The target was the NIF system FeS cluster assembly NifU N-terminal domain-containing protein from Alphaproteobacteria.

Target sequence: MEQIYQDRILVFARAARDATPLENATHRASVSNPTCGDRVDISLIVEGDRIRAVSAAVRGCALCEAGAGLLMGSLDDMPLQTLDDMRADLTAWLGGEDKADINGDVAVFEPVRAIRNRHKCVTLAFEAGVKALSADGDAG

Starting nanobody binder, numbered sequentially: QVQLVESGGGLVQAEGSLRLSCLVSGDILFILNMGWYRQAPGKQREFVARIGLLGNTYYADSVRGRFTISKDNSKKTLYLQMGSLQPEDTAVYYCRLTSGGPYWGQGTQVTVSS

The two are predicted to dock like this:
Amino acid sequence: MEQIYQDRILVFARAARDATPLENATHRASVSNPTCGDRVDISLIVEGDRIRAVSAAVRGCALCEAGAGLLMGSLDDMPLQTLDDMRADLTAWLGGEDKADINGDVAVFEPVRAIRNRHKCVTLAFEAGVKALSADGDAG
Amino acid sequence: QVQLVESGGGLVQAEGSLRLSCLVSGDILFILNMGWYRQAPGKQREFVARIGLLGNTYYADSVRGRFTISKDNSKKTLYLQMGSLQPEDTAVYYCRLTSGGPYWGQGTQVTVSS
Repeated sequence: MEQIYQDRILVFARAARDATPLENATHRASVSNPTCGDRVDISLIVEGDRIRAVSAAVRGCALCEAGAGLLMGSLDDMPLQTLDDMRADLTAWLGGEDKADINGDVAVFEPVRAIRNRHKCVTLAFEAGVKALSADGDAG
Repeated sequence: QVQLVESGGGLVQAEGSLRLSCLVSGDILFILNMGWYRQAPGKQREFVARIGLLGNTYYADSVRGRFTISKDNSKKTLYLQMGSLQPEDTAVYYCRLTSGGPYWGQGTQVTVSS
């Protein structure tokens, strides 16, 4: 049972490692977790109120890579507001809240809920995405 | 390189059914999600259905209950079972997958006549 969850997390991590860079990104950001040394470089193509494409490059642990994989799988061609909504819901769910509408792929991270010092690994890519969208006013 | 080939489209009477297939070929290590989109003449391409890495599904409200998305990982094939078809379902249907960036098929025409 626990090995099956670990394998599923690794599937997401591999997806992040295999992601193709976005040449025409409209929004970019980098964030780091100084506690564990993880770093995420995110790029987005935003058109109107939608995220048309997302790519995340990770230097860090497998959980950070898996969080990036979750982000890319969840936000690809989705409404813009989905990103911050998912970041908030994921953070709350990891912290113990019962989220009936949370994305079923998030359940892969159930074993991480009990390991509080690993929550930031999972959420870092989403934080990078919010930062990238917040930098929209700096274009120019 | 990665190729997506749709099949199964055609002409069908209202209330009829069709099953679309999308064969994925080429050198791709991981598929994050797969889905179906459609584009009617003069309209923007719109989301129809999506299936994630672990098999969870999501549908546009306009097709929920009538369409079923599924996949066969061993055959690298995505399916869309379309039931209770109506003239407004007439469109070119596209297969899409994501492995970081998106890949699209060339589309298959579905025409629903009254």

All structures and binding effects were predicted by computation, not measured by experiment.

## Step 1: Leu54 to Asn

Given the mutation Leu54 to Asn in CDR2, the binder was predicted to bind about as well as the starting design. Leucine lay against target Arg8 and Val108. Asparagine gave up Val108, touched Gly104, and hydrogen-bonded to Arg8, to the Gly104 backbone and, through its own backbone, to Asp105. Binder Tyr37 lost its packing against target Asp77. The polar gains apparently offset the lost packing, and leucine stayed.

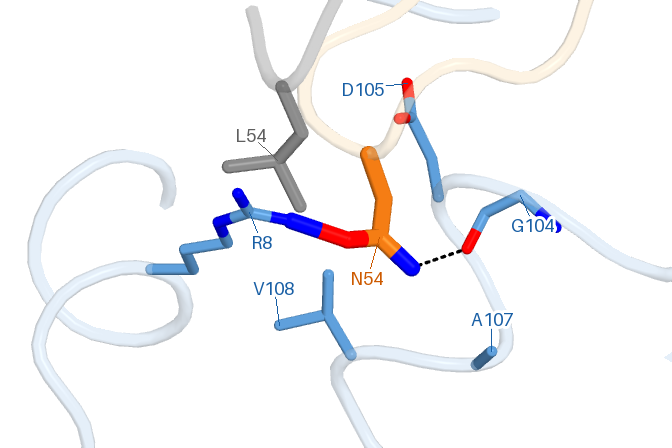
Leu54 to Asn, with the old side chain gray, the new one orange, and target Arg8, Gly104, Asp105 and Val108 blue. Each close-up shows one of several predicted models, with close polar atoms joined by dashes; the text follows the consensus of the predictions, so the two can differ.

## Step 2: Leu54 to Lys

With Leu54 to Lys in place, predicted binding was worse than for the running best. No reliable pose emerged, so the new contacts were unknown. A positive charge may have been unwelcome where leucine had met target Arg8 and the nonpolar Val108.

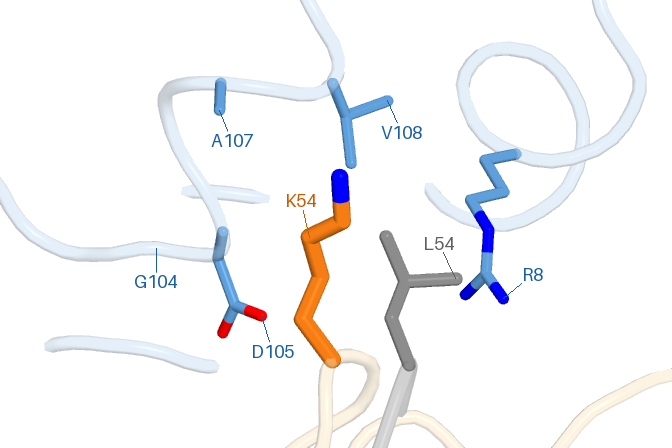
Leu54 to Lys, beside target Arg8, Asp105 and Val108.

## Step 3: Leu54 to Trp

Modelled binding under Leu54 to Trp was impaired. This variant could not be placed with confidence either. Tryptophan is hydrophobic, but its rigid double ring was perhaps too large for leucine's place against target Arg8 and Val108.

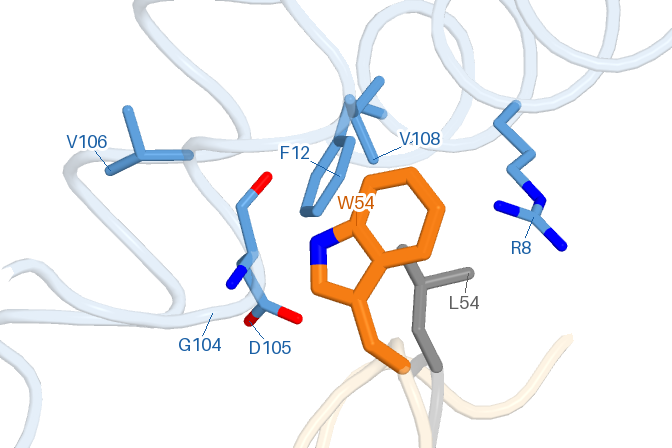
Leu54 to Trp, laid onto the earlier design's pose near target Arg8, Phe12 and Val108.

## Step 4: Gly52 to Thr

Once Gly52 in CDR2 was mutated to Thr, the binder was expected to bind more strongly. Glycine had made no steady contact, whereas threonine grazed target Asp105, and binder Leu54 now also rested against that aspartate. With so little direct contact, the gain may have come partly from threonine restricting a flexible loop. This design became the running best.

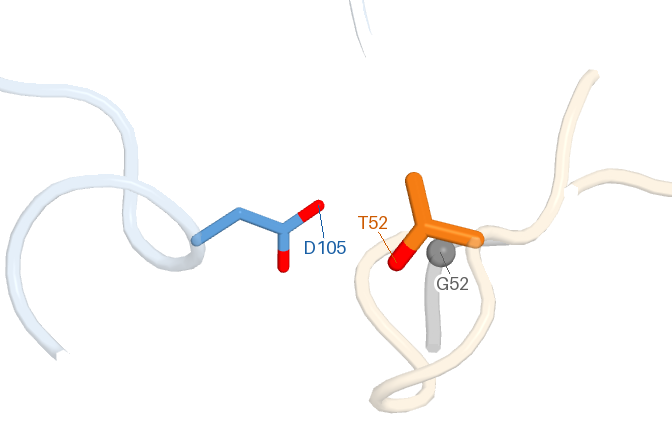
Gly52 to Thr, beside target Asp105.

## Step 5: Tyr58 to Pro

A binder given Tyr58 to Pro in CDR2 was predicted to bind far worse. Tyrosine had hydrogen-bonded to target Asn103, while the variant had no dependable pose. Proline lacks both a hydroxyl and a backbone amide hydrogen, so it may have disturbed the local fold as well as removing that bond.

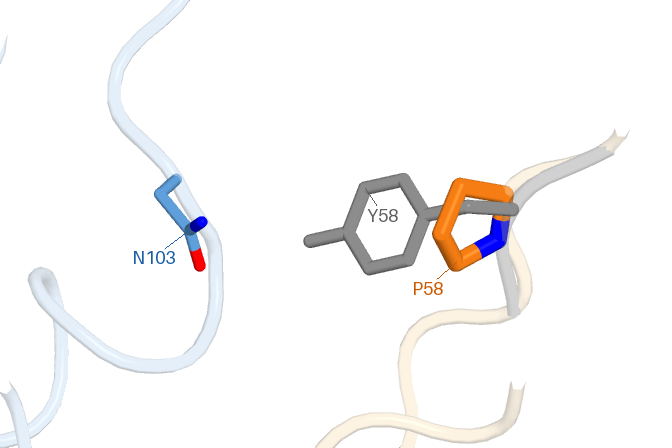
Tyr58 to Pro, laid onto the earlier design's pose near target Asn103.

## Step 6: Leu32 to Pro

With Leu32 to Pro in CDR1, the model engaged the target far worse than the running best did. Leucine had nestled against Ala15 and Met72, both in target helices. The variant's placement was uncertain, but proline's compact ring probably could not cover this nonpolar patch.

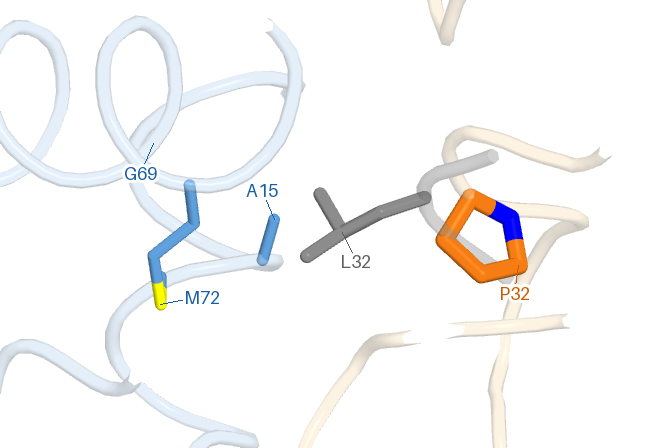
Leu32 to Pro, with target Ala15, Gly69 and Met72.

## Step 7: Arg96 to Ser

Predicted binding under Arg96 to Ser in CDR3 was severely impaired. The arginine had formed a salt bridge with target Asp76 and a hydrogen bond to the backbone of target Arg52. No trustworthy pose was found for serine, which is uncharged and was presumably too short to replace either interaction.

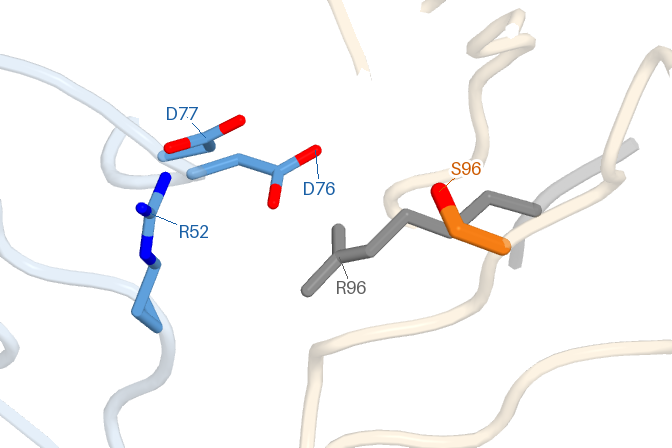
Arg96 to Ser, with target Arg52, Asp76 and Asp77.

## Step 8: Leu32 to Thr

When Leu32 was mutated to Thr, the binder was expected to bind much less strongly. Its pose was again unresolved. Since both threonine and proline fared badly, proline's backbone constraint was unlikely to be the whole explanation: target Ala15 and Met72 seemed to need leucine's hydrophobic reach.

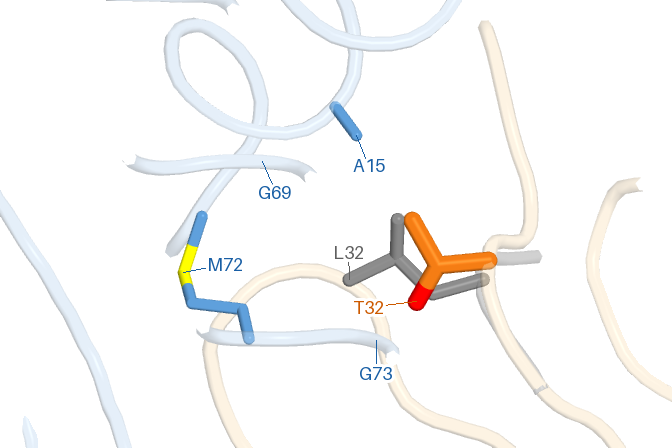
Leu32 to Thr, with target Ala15, Met72 and Gly73.

## Step 9: Thr98 to Asn

Given Thr98 to Asn in CDR3, the binder was predicted to bind better. Threonine had hydrogen-bonded to target Asp76. Asparagine kept that bond, packed against Asp76 and added a hydrogen bond to the target's Met72 backbone, plausibly because its amide reaches farther than a threonine hydroxyl.

Binder Asn33 lost packing against target Gly73 but gained a hydrogen bond to Asp76, while binder Arg50 gained a salt bridge to that aspartate and a bond to its backbone. The benefit probably belonged to this whole polar network. Asn98 was carried forward with Thr52.

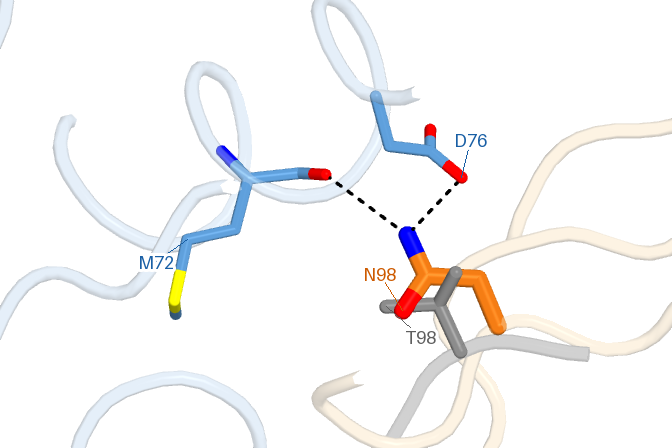
Thr98 to Asn, beside target Met72 and Asp76.

## Step 10: Tyr58 to Leu

With Tyr58 to Leu in place, predicted binding roughly matched the running best. The hydrogen bond to target Asn103 gave way to a faint contact with target Met78. That bond therefore seemed dispensable, pointing to backbone disruption as proline's likelier fault in step 5. Tyrosine stayed.

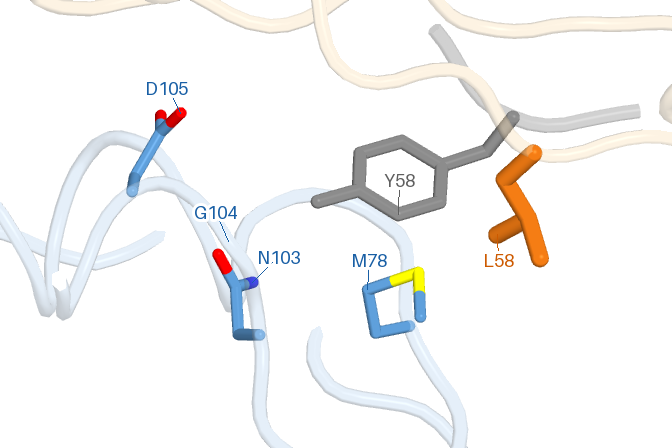
Tyr58 to Leu, with target Met78 and Asn103.

## Step 11: Phe30 to Asp

Computed binding under Phe30 to Asp in CDR1 was improved. Phenylalanine had lain against target Ala15 and Asp18. Aspartate instead met target Val11 and Arg14, forming a salt bridge with the arginine, so a complementary charge apparently suited this helix better than an aromatic ring.

Elsewhere, binder Leu53 gained packing against target Arg8 and a backbone hydrogen bond to Asp105, and binder Asn56 bonded to the target's Gly104 backbone. Binder Thr52 and Asn98 lost their packing against target Asp105 and Asp76, respectively. Asp30 joined the running best.

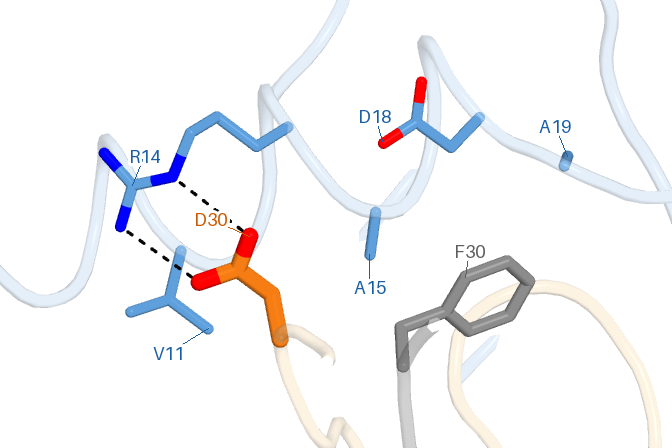
Phe30 to Asp, with target Val11, Arg14, Ala15 and Asp18.

## Step 12: Leu54 to Val

After Leu54 was mutated to Val, the binder was expected to bind much less strongly. Valine kept the contacts with target Arg8 and Asp105 but touched Gly104 instead of Val108. Binder Leu53 and Asn56 lost their newly gained hydrogen bonds, and binder Arg50 left target Met78. Asparagine had surrendered Val108 harmlessly in an earlier design, so valine may have suffered from offering no polar bonds in compensation.

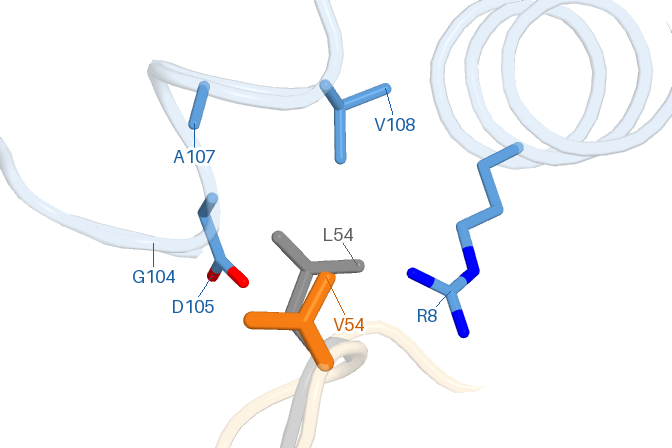
Leu54 to Val, with target Arg8, Gly104, Asp105 and Val108.

## Step 13: Asn98 to Thr

Given the reversal Asn98 to Thr, the binder was predicted to bind far worse. Threonine bonded to and packed against target Asp76 but missed the Met72 backbone. Binder Asn33 and Arg50 lost hydrogen bonds to Asp76, and binder Asp30 came near the like-charged target Asp18. This reinforced the inference that Asn98 supported a wider network.

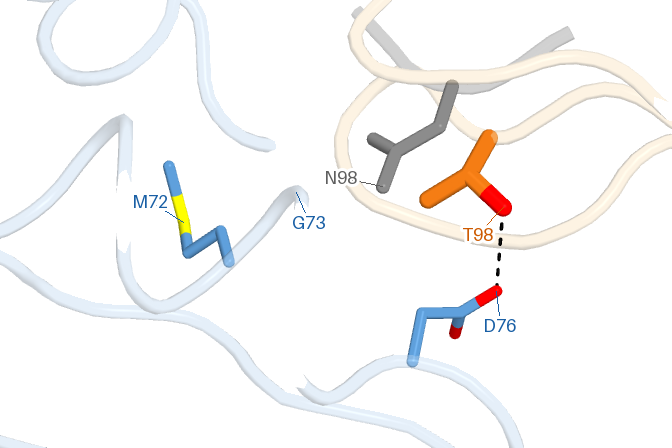
Asn98 to Thr, with target Met72, Gly73 and Asp76.

## Step 14: Thr52 to Asn

With Thr52 to Asn in place, modelled binding fell far below that of the running best. Both residues hydrogen-bonded to target Asp105, but the pose shifted. Binder Leu54 gained contact with target Val11 and Phe12, while binder Leu32 lost Phe12. Binder Asp30 lost target Val11 and the Arg14 salt bridge and approached Asp18. Accommodating the longer side chain apparently cost interactions elsewhere, even though the local bond survived.

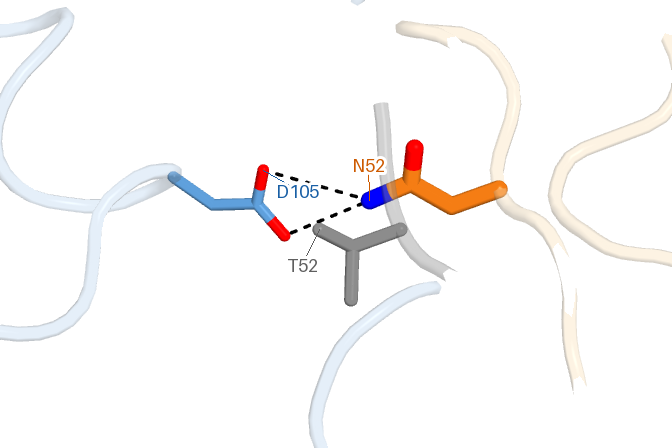
Thr52 to Asn, beside target Asp105.

## Step 15: Asn56 to Tyr

Predicted binding under Asn56 to Tyr in CDR2 was impaired. Asparagine had rested against target Gly104 and hydrogen-bonded to its backbone and to Asp105. Tyrosine kept only the packing, suggesting that a small amide matched this target loop better than a bulky ring.

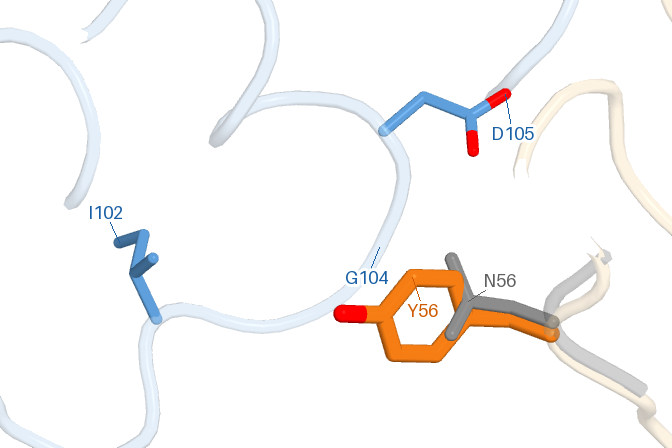
Asn56 to Tyr, with target Ile102, Gly104 and Asp105.

## Step 16: Asn33 to Ser

When Asn33 in CDR1 was mutated to Ser, the binder was expected to bind much less strongly. Asparagine had hydrogen-bonded to target Asp76 and the Gly73 backbone. Serine, probably too short to span them, merely brushed Gly73. Binder Arg50, Leu53 and Asn56 also lost contacts, and binder Asp30 drew near the negative target Asp18.

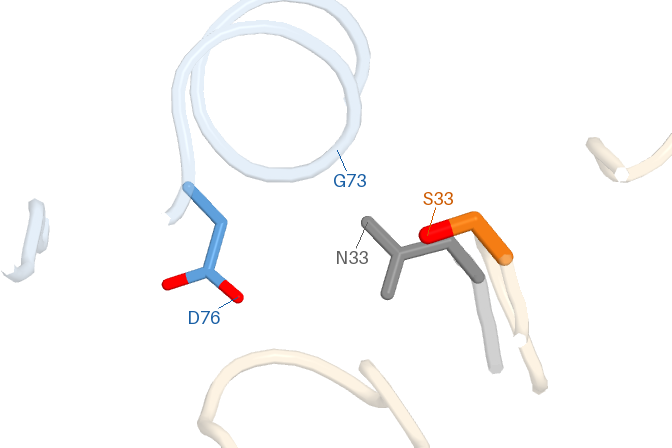
Asn33 to Ser, beside target Gly73 and Asp76.

## Step 17: Leu53 to Pro

A binder given Leu53 to Pro in CDR2 was predicted to bind far worse. Leucine had covered target Arg8, Val11 and Phe12 while its backbone bonded to Asp105. The variant yielded no convincing pose, but proline could have compromised both the packing and the backbone bond.

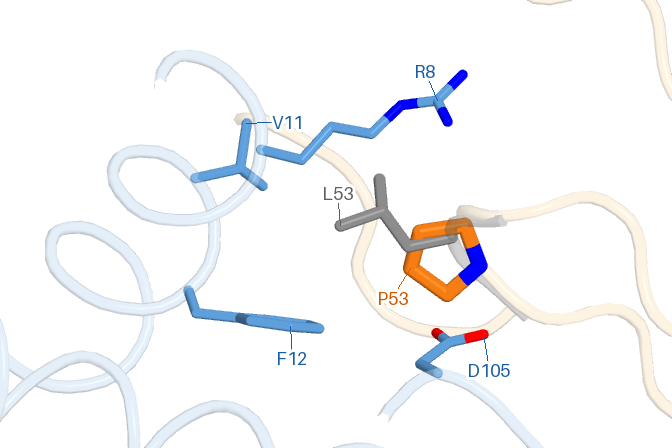
Leu53 to Pro, laid onto the earlier design's pose near target Arg8, Val11, Phe12 and Asp105.

## Step 18: Leu54 to Phe

With Leu54 to Phe in place, predicted binding was far worse than for the running best. The ring kept leucine's packing partners and added target Val11 and Phe12, but the backbone bond to Asp105 disappeared. Binder Thr52, Tyr58 and Asn98 gained contacts, while Leu32, Leu53 and Asn56 lost some. The ring may have crowded its neighbours: touching more of the target did not ensure a better fit.

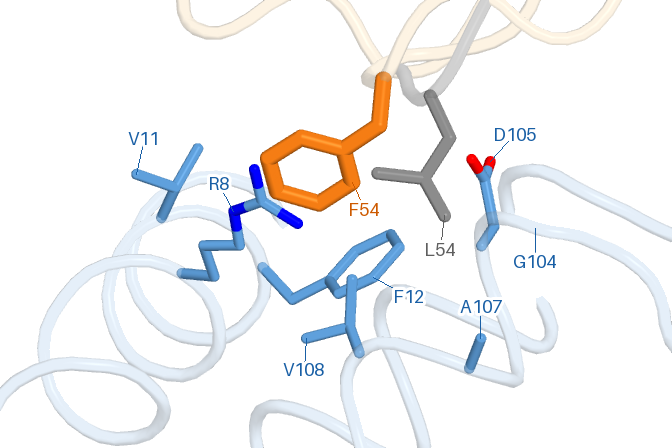
Leu54 to Phe, with target Arg8, Val11, Phe12, Asp105 and Val108.

## The resulting design

The overall best carried Gly52 to Thr, Thr98 to Asn and Phe30 to Asp. It was predicted to bind far better than the start, with moderate confidence in its modelled interface.

Final sequence: QVQLVESGGGLVQAEGSLRLSCLVSGDILDILNMGWYRQAPGKQREFVARITLLGNTYYADSVRGRFTISKDNSKKTLYLQMGSLQPEDTAVYYCRLNSGGPYWGQGTQVTVSS

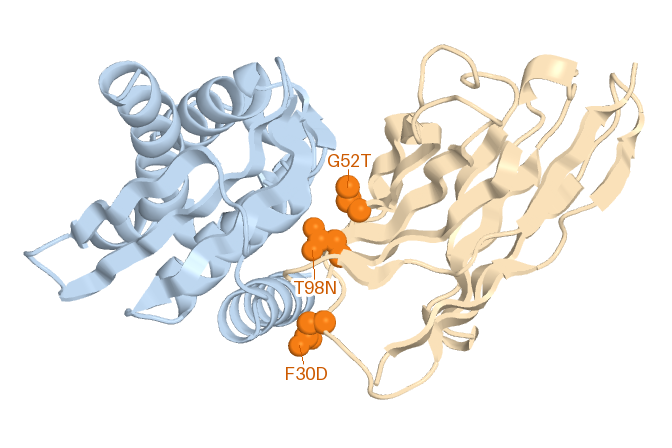
The whole final complex, with the target pale blue, the binder pale orange and the side chains that differ from the start as orange spheres.

The predictions favored polar networks around two target aspartates. Asp76 was served by positive charges at binder Arg50 and Arg96 and by amides at Asn33 and Asn98, which also reached the target backbone. Asp105 was served by the small polar side chains of binder Thr52 and Asn56 and by the backbone of Leu53 and Leu54. They also favored leucines at binder positions 32, 53 and 54 against the target's helices, and an acidic residue at 30 facing target Arg14.

Asparagine at binder position 54 and leucine at 58 were tolerated without gain. The predictions disfavored proline at 32, 53 or 58, shorter side chains at 32, 33, 96 or 98, larger ones than Thr52 or Asn56, and lysine, valine or the aromatic residues tried at 54.